The target was endo-1,4-beta-xylanase A from Peptoniphilus ivorii, possibly a single domain of it: MKQIRRKIAAALAVLMLLPSAVYAKNFSDIGGHWSAPYVRTLSDMGIVSGYGDGSFRPNGTVSKAEFFAMVNRAAGLRRTYTVTFSDVAPGSWYYREVAKGVKAGYLTPTTGRLHPNQPISRQEAMRILAYMYNMTASPGSLSRFSDANFIAPAARPGVAALVDAGVVSGYGDGRFVPGGSITRGEVAKVFQVLIANYNKPLARTVLDSKIPFGPRDLYE

The starting binder was a 124-residue nanobody, numbered here sequentially along the chain: QVQLVESGGGLVQAGGSLKVSCAASGRTLSDDSVAWFRQAPGKEREFVSGIDYKGDTYYADSVKGRFTISRDNTKNTVSLQMDSLKPEDTAVYYCAAGGWFGFFIPREEDFDYWGQGTQVTVSS

Modelled complex:
Amino acid sequence: MKQIRRKIAAALAVLMLLPSAVYAKNFSDIGGHWSAPYVRTLSDMGIVSGYGDGSFRPNGTVSKAEFFAMVNRAAGLRRTYTVTFSDVAPGSWYYREVAKGVKAGYLTPTTGRLHPNQPISRQEAMRILAYMYNMTASPGSLSRFSDANFIAPAARPGVAALVDAGVVSGYGDGRFVPGGSITRGEVAKVFQVLIANYNKPLARTVLDSKIPFGPRDLYE
Amino acid sequence: QVQLVESGGGLVQAGGSLKVSCAASGRTLSDDSVAWFRQAPGKEREFVSGIDYKGDTYYADSVKGRFTISRDNTKNTVSLQMDSLKPEDTAVYYCAAGGWFGFFIPREEDFDYWGQGTQVTVSS
């Protein structure tokens, strides 16, 4: 027992002395930040990277267009549909990403404005993720949040599902803050937990025949 | 209609420097996401460096500190300054644009448009 633990500890110590590649995955601005374990895990898996200056910027907000690109990449979406939003120009970097969102059905095409460069709200990000992972739940658990009445009706089933699954949480003051802007650190947590939850009975079993499920780019 | 054209490739000795440039027609790079990929013989294309629509820069670990990406909006170009070149940097360098920004490590399929590539050869 003691000999086996010493050999395991020595092997772990050698692994912990791995070269600067492991050290280089410590971004300059995540020490002490609550998202650090999620960001490091995704970086160690080769899924995310930081900026050229060595930062991750965990408190930076994420625009709607950026979030659509993140979801589309995670779901492997390739197919597109007609874009009719008045403020989405064909020359923009996000044009095809919006077109994928319309094809997947998480964006309803209108002739109005999408506001692709505005920060995406926490509740809208959750609605899209829940839609893409085919997650829904009774919104009764949302009554724990003092601001539950501000969660839009269309987002409530998806937010409840993600909260119940531990993908997202409220704040220590008892609020959810549905209109708040999602941050890069929050997105990192969400994706890390969703990756882990693919092996969990609820999310994985329901969605697992084609993965990730939602309208992954099955429309190709 | 959209064309990306790389230039500036060539032969250079190890330790030397080279600058490759990507010029676009039919698309404005100032508000775009642009990346450099490279492909060595017998290997898959790999991400080298990127500059997103906001001007934030990204580098693969293998080139950090040696390569610098920049954008010149007046010339509608994106350039990659490559210093301290090694034989391992020998590859065809490709410019890619559209569809990406810097959260996930970029993959080939993330980009909408591609150039034809420019050869960079680093001799021992």

The site combined helical target residues, including E66, M70, R73, R96 and R184, with loops spanning G46 to R57 and P90 to W93. The binder's CDR2 lay against target Y51, G52, R57 and E66. Its CDR3 spread F101, F103, F104 and I105 over a largely nonpolar surface, then continued past target R73 and R96. All structures and outcomes here were computed by a predictive model, and real binding could differ.

The first step introduced Y53F+K54R into the starting sequence, and predicted binding was greatly weakened. Binder Y53 had rested against target E66 and W93 and hydrogen-bonded to E66, while binder K54 formed a salt bridge with the same glutamate. Phenylalanine lacks the hydroxyl, and arginine keeps the charge but alters its reach and shape. The variant could not be placed reliably, so there were no new contacts to inspect. Disturbed pairing with E66 was a plausible cause, and the parent sequence was kept.

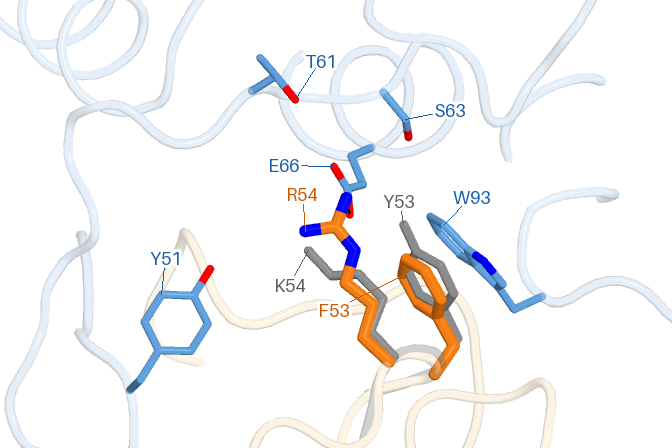
Y53F+K54R near target Y51, E66 and W93, with old side chains in gray, new ones in orange and target residues in blue. In every panel, a dashed line is a polar contact in that particular model; the text follows the consensus of the predictions, so the two can differ.

In the next step, S33R+D56G lowered predicted binding sharply. Binder S33, in CDR1, had only grazed target W93, whereas binder D56 lay against target Y51 and formed a salt bridge with target R57. Again no dependable complex emerged. A long arginine may have crowded the interface, or glycine may have cost CDR2 useful support, but the two effects could not be separated.

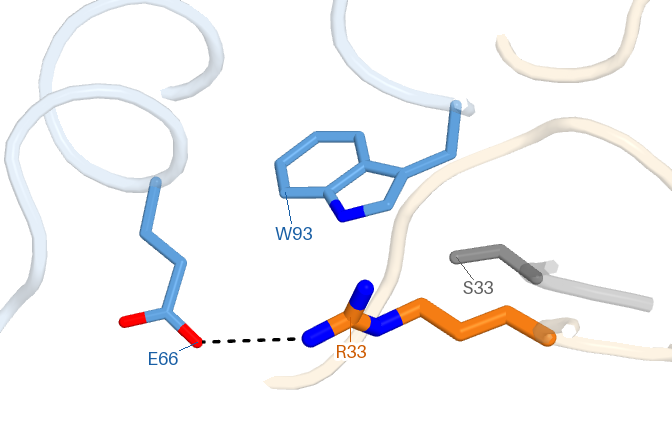
S33R beside target E66 and W93.

With D56N+R107H, predicted binding stayed put. Binder N56 still lay against target Y51, and a hydrogen bond to target R57 replaced the salt bridge. In CDR3, H107 kept the contact with target R73 without the arginine's close approach of like charges, while binder Y58 lost touch with target G50. Either the charges mattered little or a loss offset a gain. The parent sequence stood.

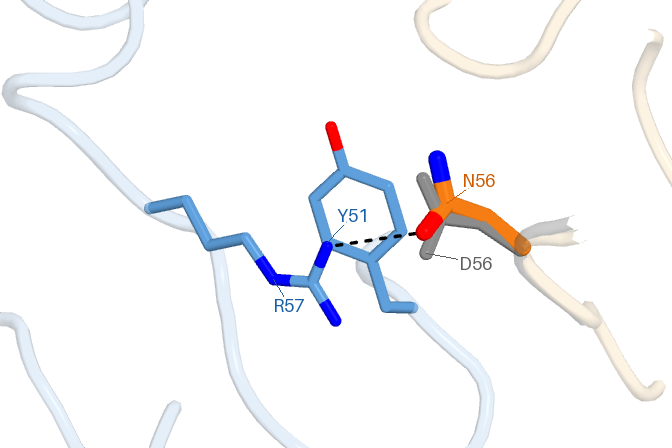
D56N with target Y51 and R57.

With T57L+G99S in place, the modelled binder engaged the target about as well as the parent sequence did. Binder T57 had made a backbone hydrogen bond with target G52, which L57 only brushed, and binder Y58 and Y59 lost their contacts with target G50 and G52. In CDR3, S99 gave up the glycine's backbone bond to target W93, but nestled against W93 and E97 and hydrogen-bonded to the latter. These gains and losses may have cancelled, and neither change was retained.

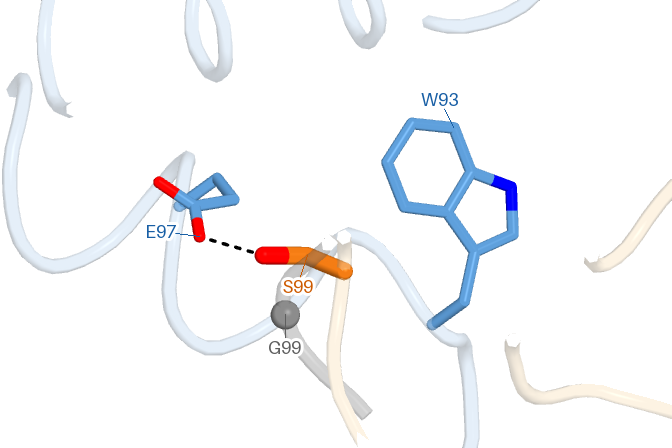
G99S with target W93 and E97.

When D56S+I105G was introduced, expected binding was severely weakened. Binder I105 had covered target G46 through S49, its backbone bonding to the I47 backbone and to R73. Glycine removes that hydrophobic cover and loosens the chain, while serine at binder position 56 cannot form the salt bridge to target R57. Either could have explained why the model found no convincing arrangement.

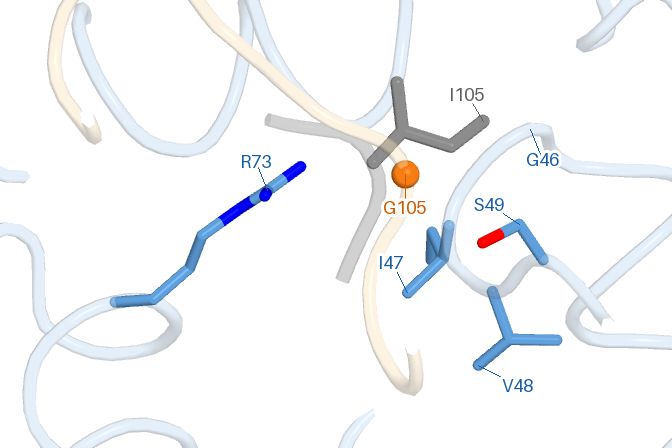
I105G against target G46, I47, V48, S49 and R73.

Next, Y53R+K54Y lowered computed binding steeply. This pair kept an aromatic ring and a positive charge next to target E66 but reversed their order, and the binder's position became uncertain. I took this to suggest that the original hydrogen bond, salt bridge and ring contact with target W93 depended on exact placement. The starting sequence remained the parent sequence.

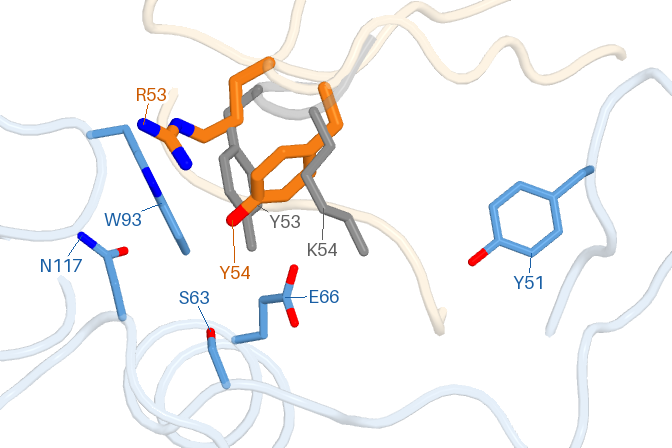
Y53R+K54Y near target Y51, S63, E66 and W93.

With D31L+Y58H, predicted binding went up. Binder Y58 had leaned on target G50 and Y51, and the smaller H58 kept the Y51 contact while hydrogen-bonding to the G50 backbone. Binder L31, like the aspartate before it, only skimmed target W93. A smaller residue may have fitted better against the target loop, though removing the CDR1 charge could also have helped. This variant became the parent sequence.

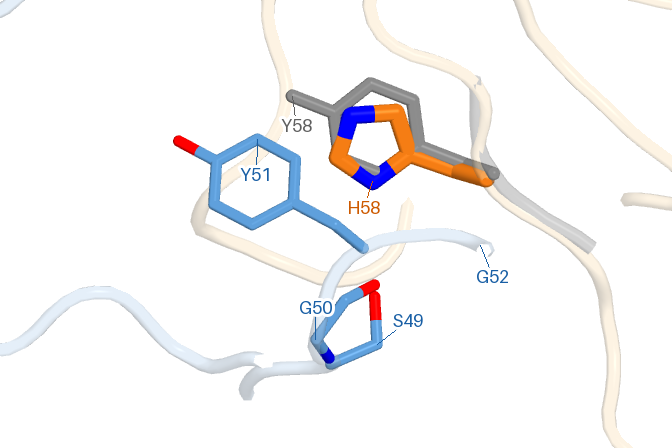
Y58H alongside target S49, G50, Y51 and G52.

With L31Y+R107Y in place, the target was predicted to be engaged far less well than by the parent sequence. Binder Y31 remained at the fringe of target W93. Y107 removed the like-charge pairing with target R73 but hardly reached that residue, and binder F101 lost its contact with target W93. A bulkier CDR1 might have unsettled CDR3, though the contacts did not establish this. Both changes were dropped.

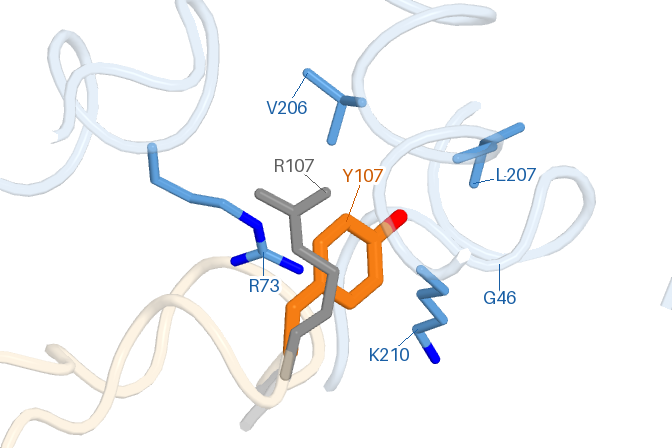
R107Y near target G46 and R73.

When H58V+R107Y was introduced, modelled binding improved. Binder V58 gave up the histidine's hydrogen bond and made only light contact with target S49, G50 and Y51. This time Y107 sat against target R73, and the backbone of binder G102 gained a hydrogen bond to target Y51, perhaps because the smaller valine let the loops settle differently. The histidine's bond thus looked dispensable, and tyrosine at 107 was not harmful in every setting. Both changes joined L31 in the parent sequence.

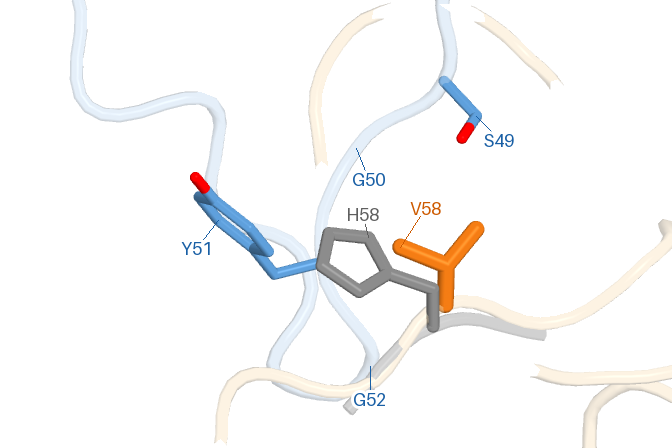
H58V alongside target S49, G50, Y51 and G52.

The following step, D32R+G102S, lowered predicted binding by a large margin. The backbone of binder G102 had bonded to target Y51 and R184. S102 kept the R184 bond but merely pressed against Y51, and binder G99 lost its backbone bond to target W93. Binder R32 lightly touched target G91 and S92 as well as the W93 that aspartate had grazed. The CDR3 turn may have had little room for a side chain, although the charge reversal in CDR1 was also a suspect.

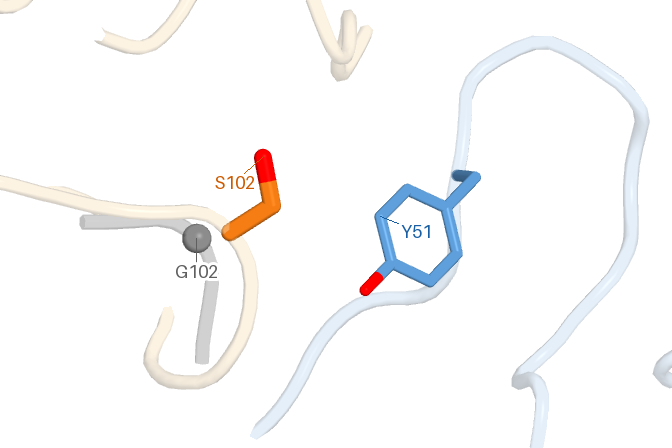
G102S next to target Y51.

With D56S+F103M, expected binding went a long way down. Binder F103 had sat among target V48, F56, M70, R184, V187 and A188, with a backbone bond to S49. Methionine is hydrophobic too, but its flexible chain probably filled this space less well than a flat ring. The model gave no trustworthy complex, and because binder D56 also lost its charge and its means of pairing with target R57, F103M could not be blamed alone.

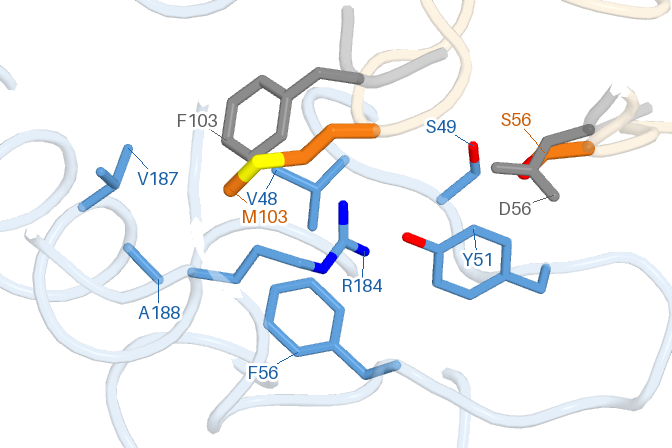
F103M+D56S among target V48, Y51, F56, R184, V187 and A188.

With Y107R+D112Y in place, the target was computed to be engaged better than by the parent sequence. Binder D112 had formed a salt bridge with target R96. Y112 still lay against R96, and it hydrogen-bonded to the backbone of target W93, R96 and E97 and to the E97 side chain. Restoring binder R107 brought back the like charge beside target R73, so the tyrosine's polar network seemed the likelier source of the gain, although it was not tested alone. Both changes were carried forward.

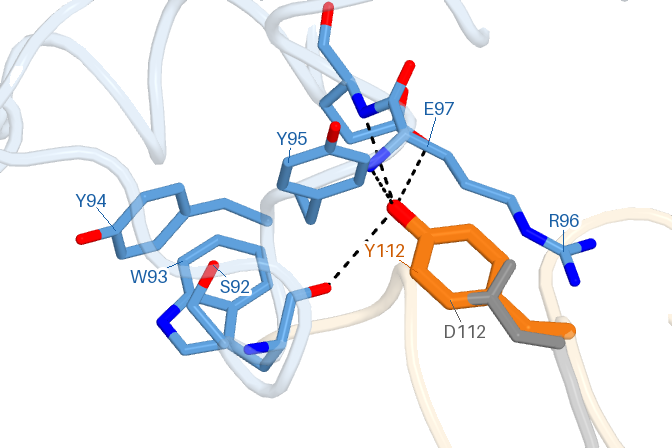
D112Y with target W93, R96 and E97.

When Y59W+F101K was introduced, predicted binding was much weakened. Binder W59 rested on target G52 just as the tyrosine had. Binder F101, however, had contacted target E66, A69, M70 and W93, and lysine kept only A69, forming no salt bridge with E66. Hydrogen bonds from binder R27, G99 and G102 to target S92, W93 and Y51, respectively, also disappeared. This suggested that the ring had helped seat the surrounding loops, and the parent sequence was kept.

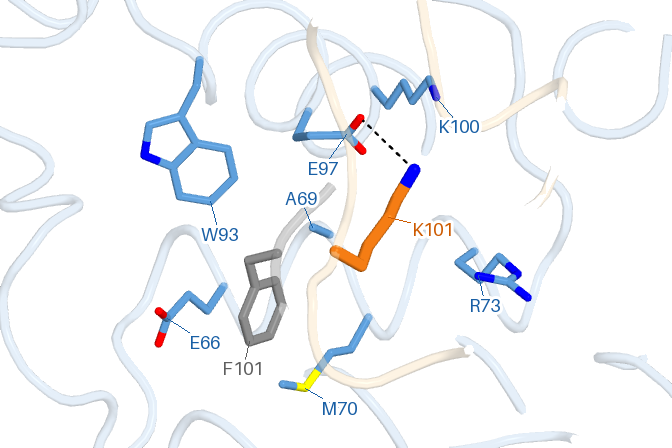
F101K among target E66, A69, M70 and W93.

Then Y53S+Y112W lowered modelled binding greatly. Binder S53 made no lasting contact where tyrosine had held target E66 and W93, and W112 lay against target R96 without any of the tyrosine's hydrogen bonds. Binder W100 gained contacts with target A69, M70 and W93, but binder F101 left target E66, and binder R27 and G99 lost their bonds to target S92 and W93. The rearrangement apparently could not make up for losing both tyrosines.

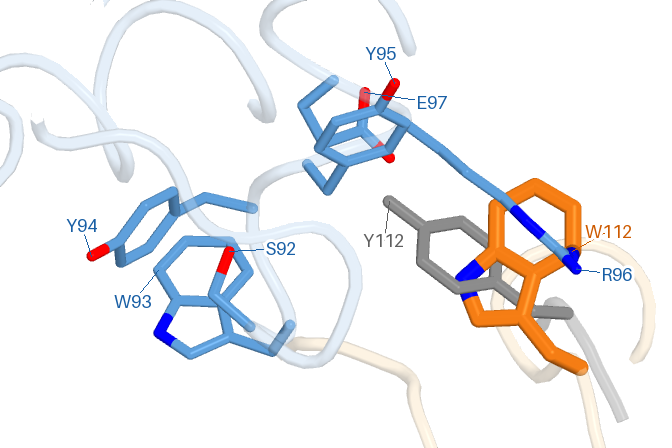
Y112W with target W93, R96 and E97.

The best design overall therefore carried D31L+Y58V+D112Y, with binder position 107 back at arginine. Its interface was confidently modelled, and it was predicted to bind far better than the starting nanobody: QVQLVESGGGLVQAGGSLKVSCAASGRTLSLDSVAWFRQAPGKEREFVSGIDYKGDTVYADSVKGRFTISRDNTKNTVSLQMDSLKPEDTAVYYCAAGGWFGFFIPREEDFYYWGQGTQVTVSS

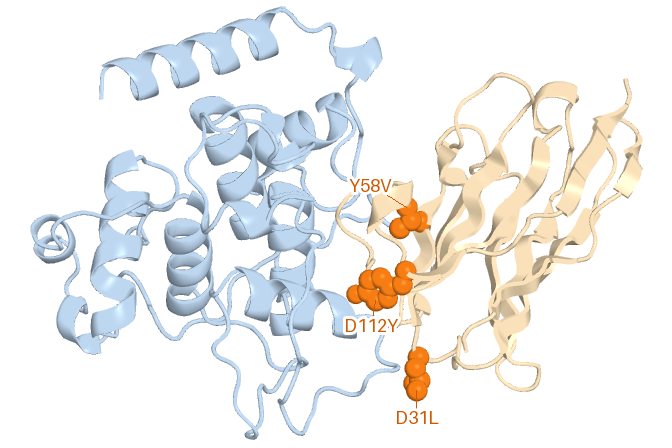
The final complex, with the target in pale blue, the binder in pale orange and side chains that differ from the start as orange spheres.

Since the changes always came in pairs, the preferences at individual positions remained inferences. The predictions favored a hydrophobic CDR3 core, with rings at binder 101 and 103 over the surface around target M70, the untested F104 beside them, and I105 along target G46 to S49. They favored glycine at binder 102, and tyrosine at 112 to reach the polar groups around target W93, R96 and E97. In CDR2 they favored Y53 and K54 facing target E66, aspartate or possibly asparagine at 56 facing target R57, and a residue smaller than tyrosine at 58. Binder 107 accepted arginine, histidine or tyrosine depending on context, and leucine suited 31. The changes to avoid, on this evidence, were replacing the core hydrophobic residues or the tyrosines at 53 and 112, shrinking 56 to glycine or serine, adding a side chain at 102, and putting tyrosine at 31 or arginine at 32 or 33.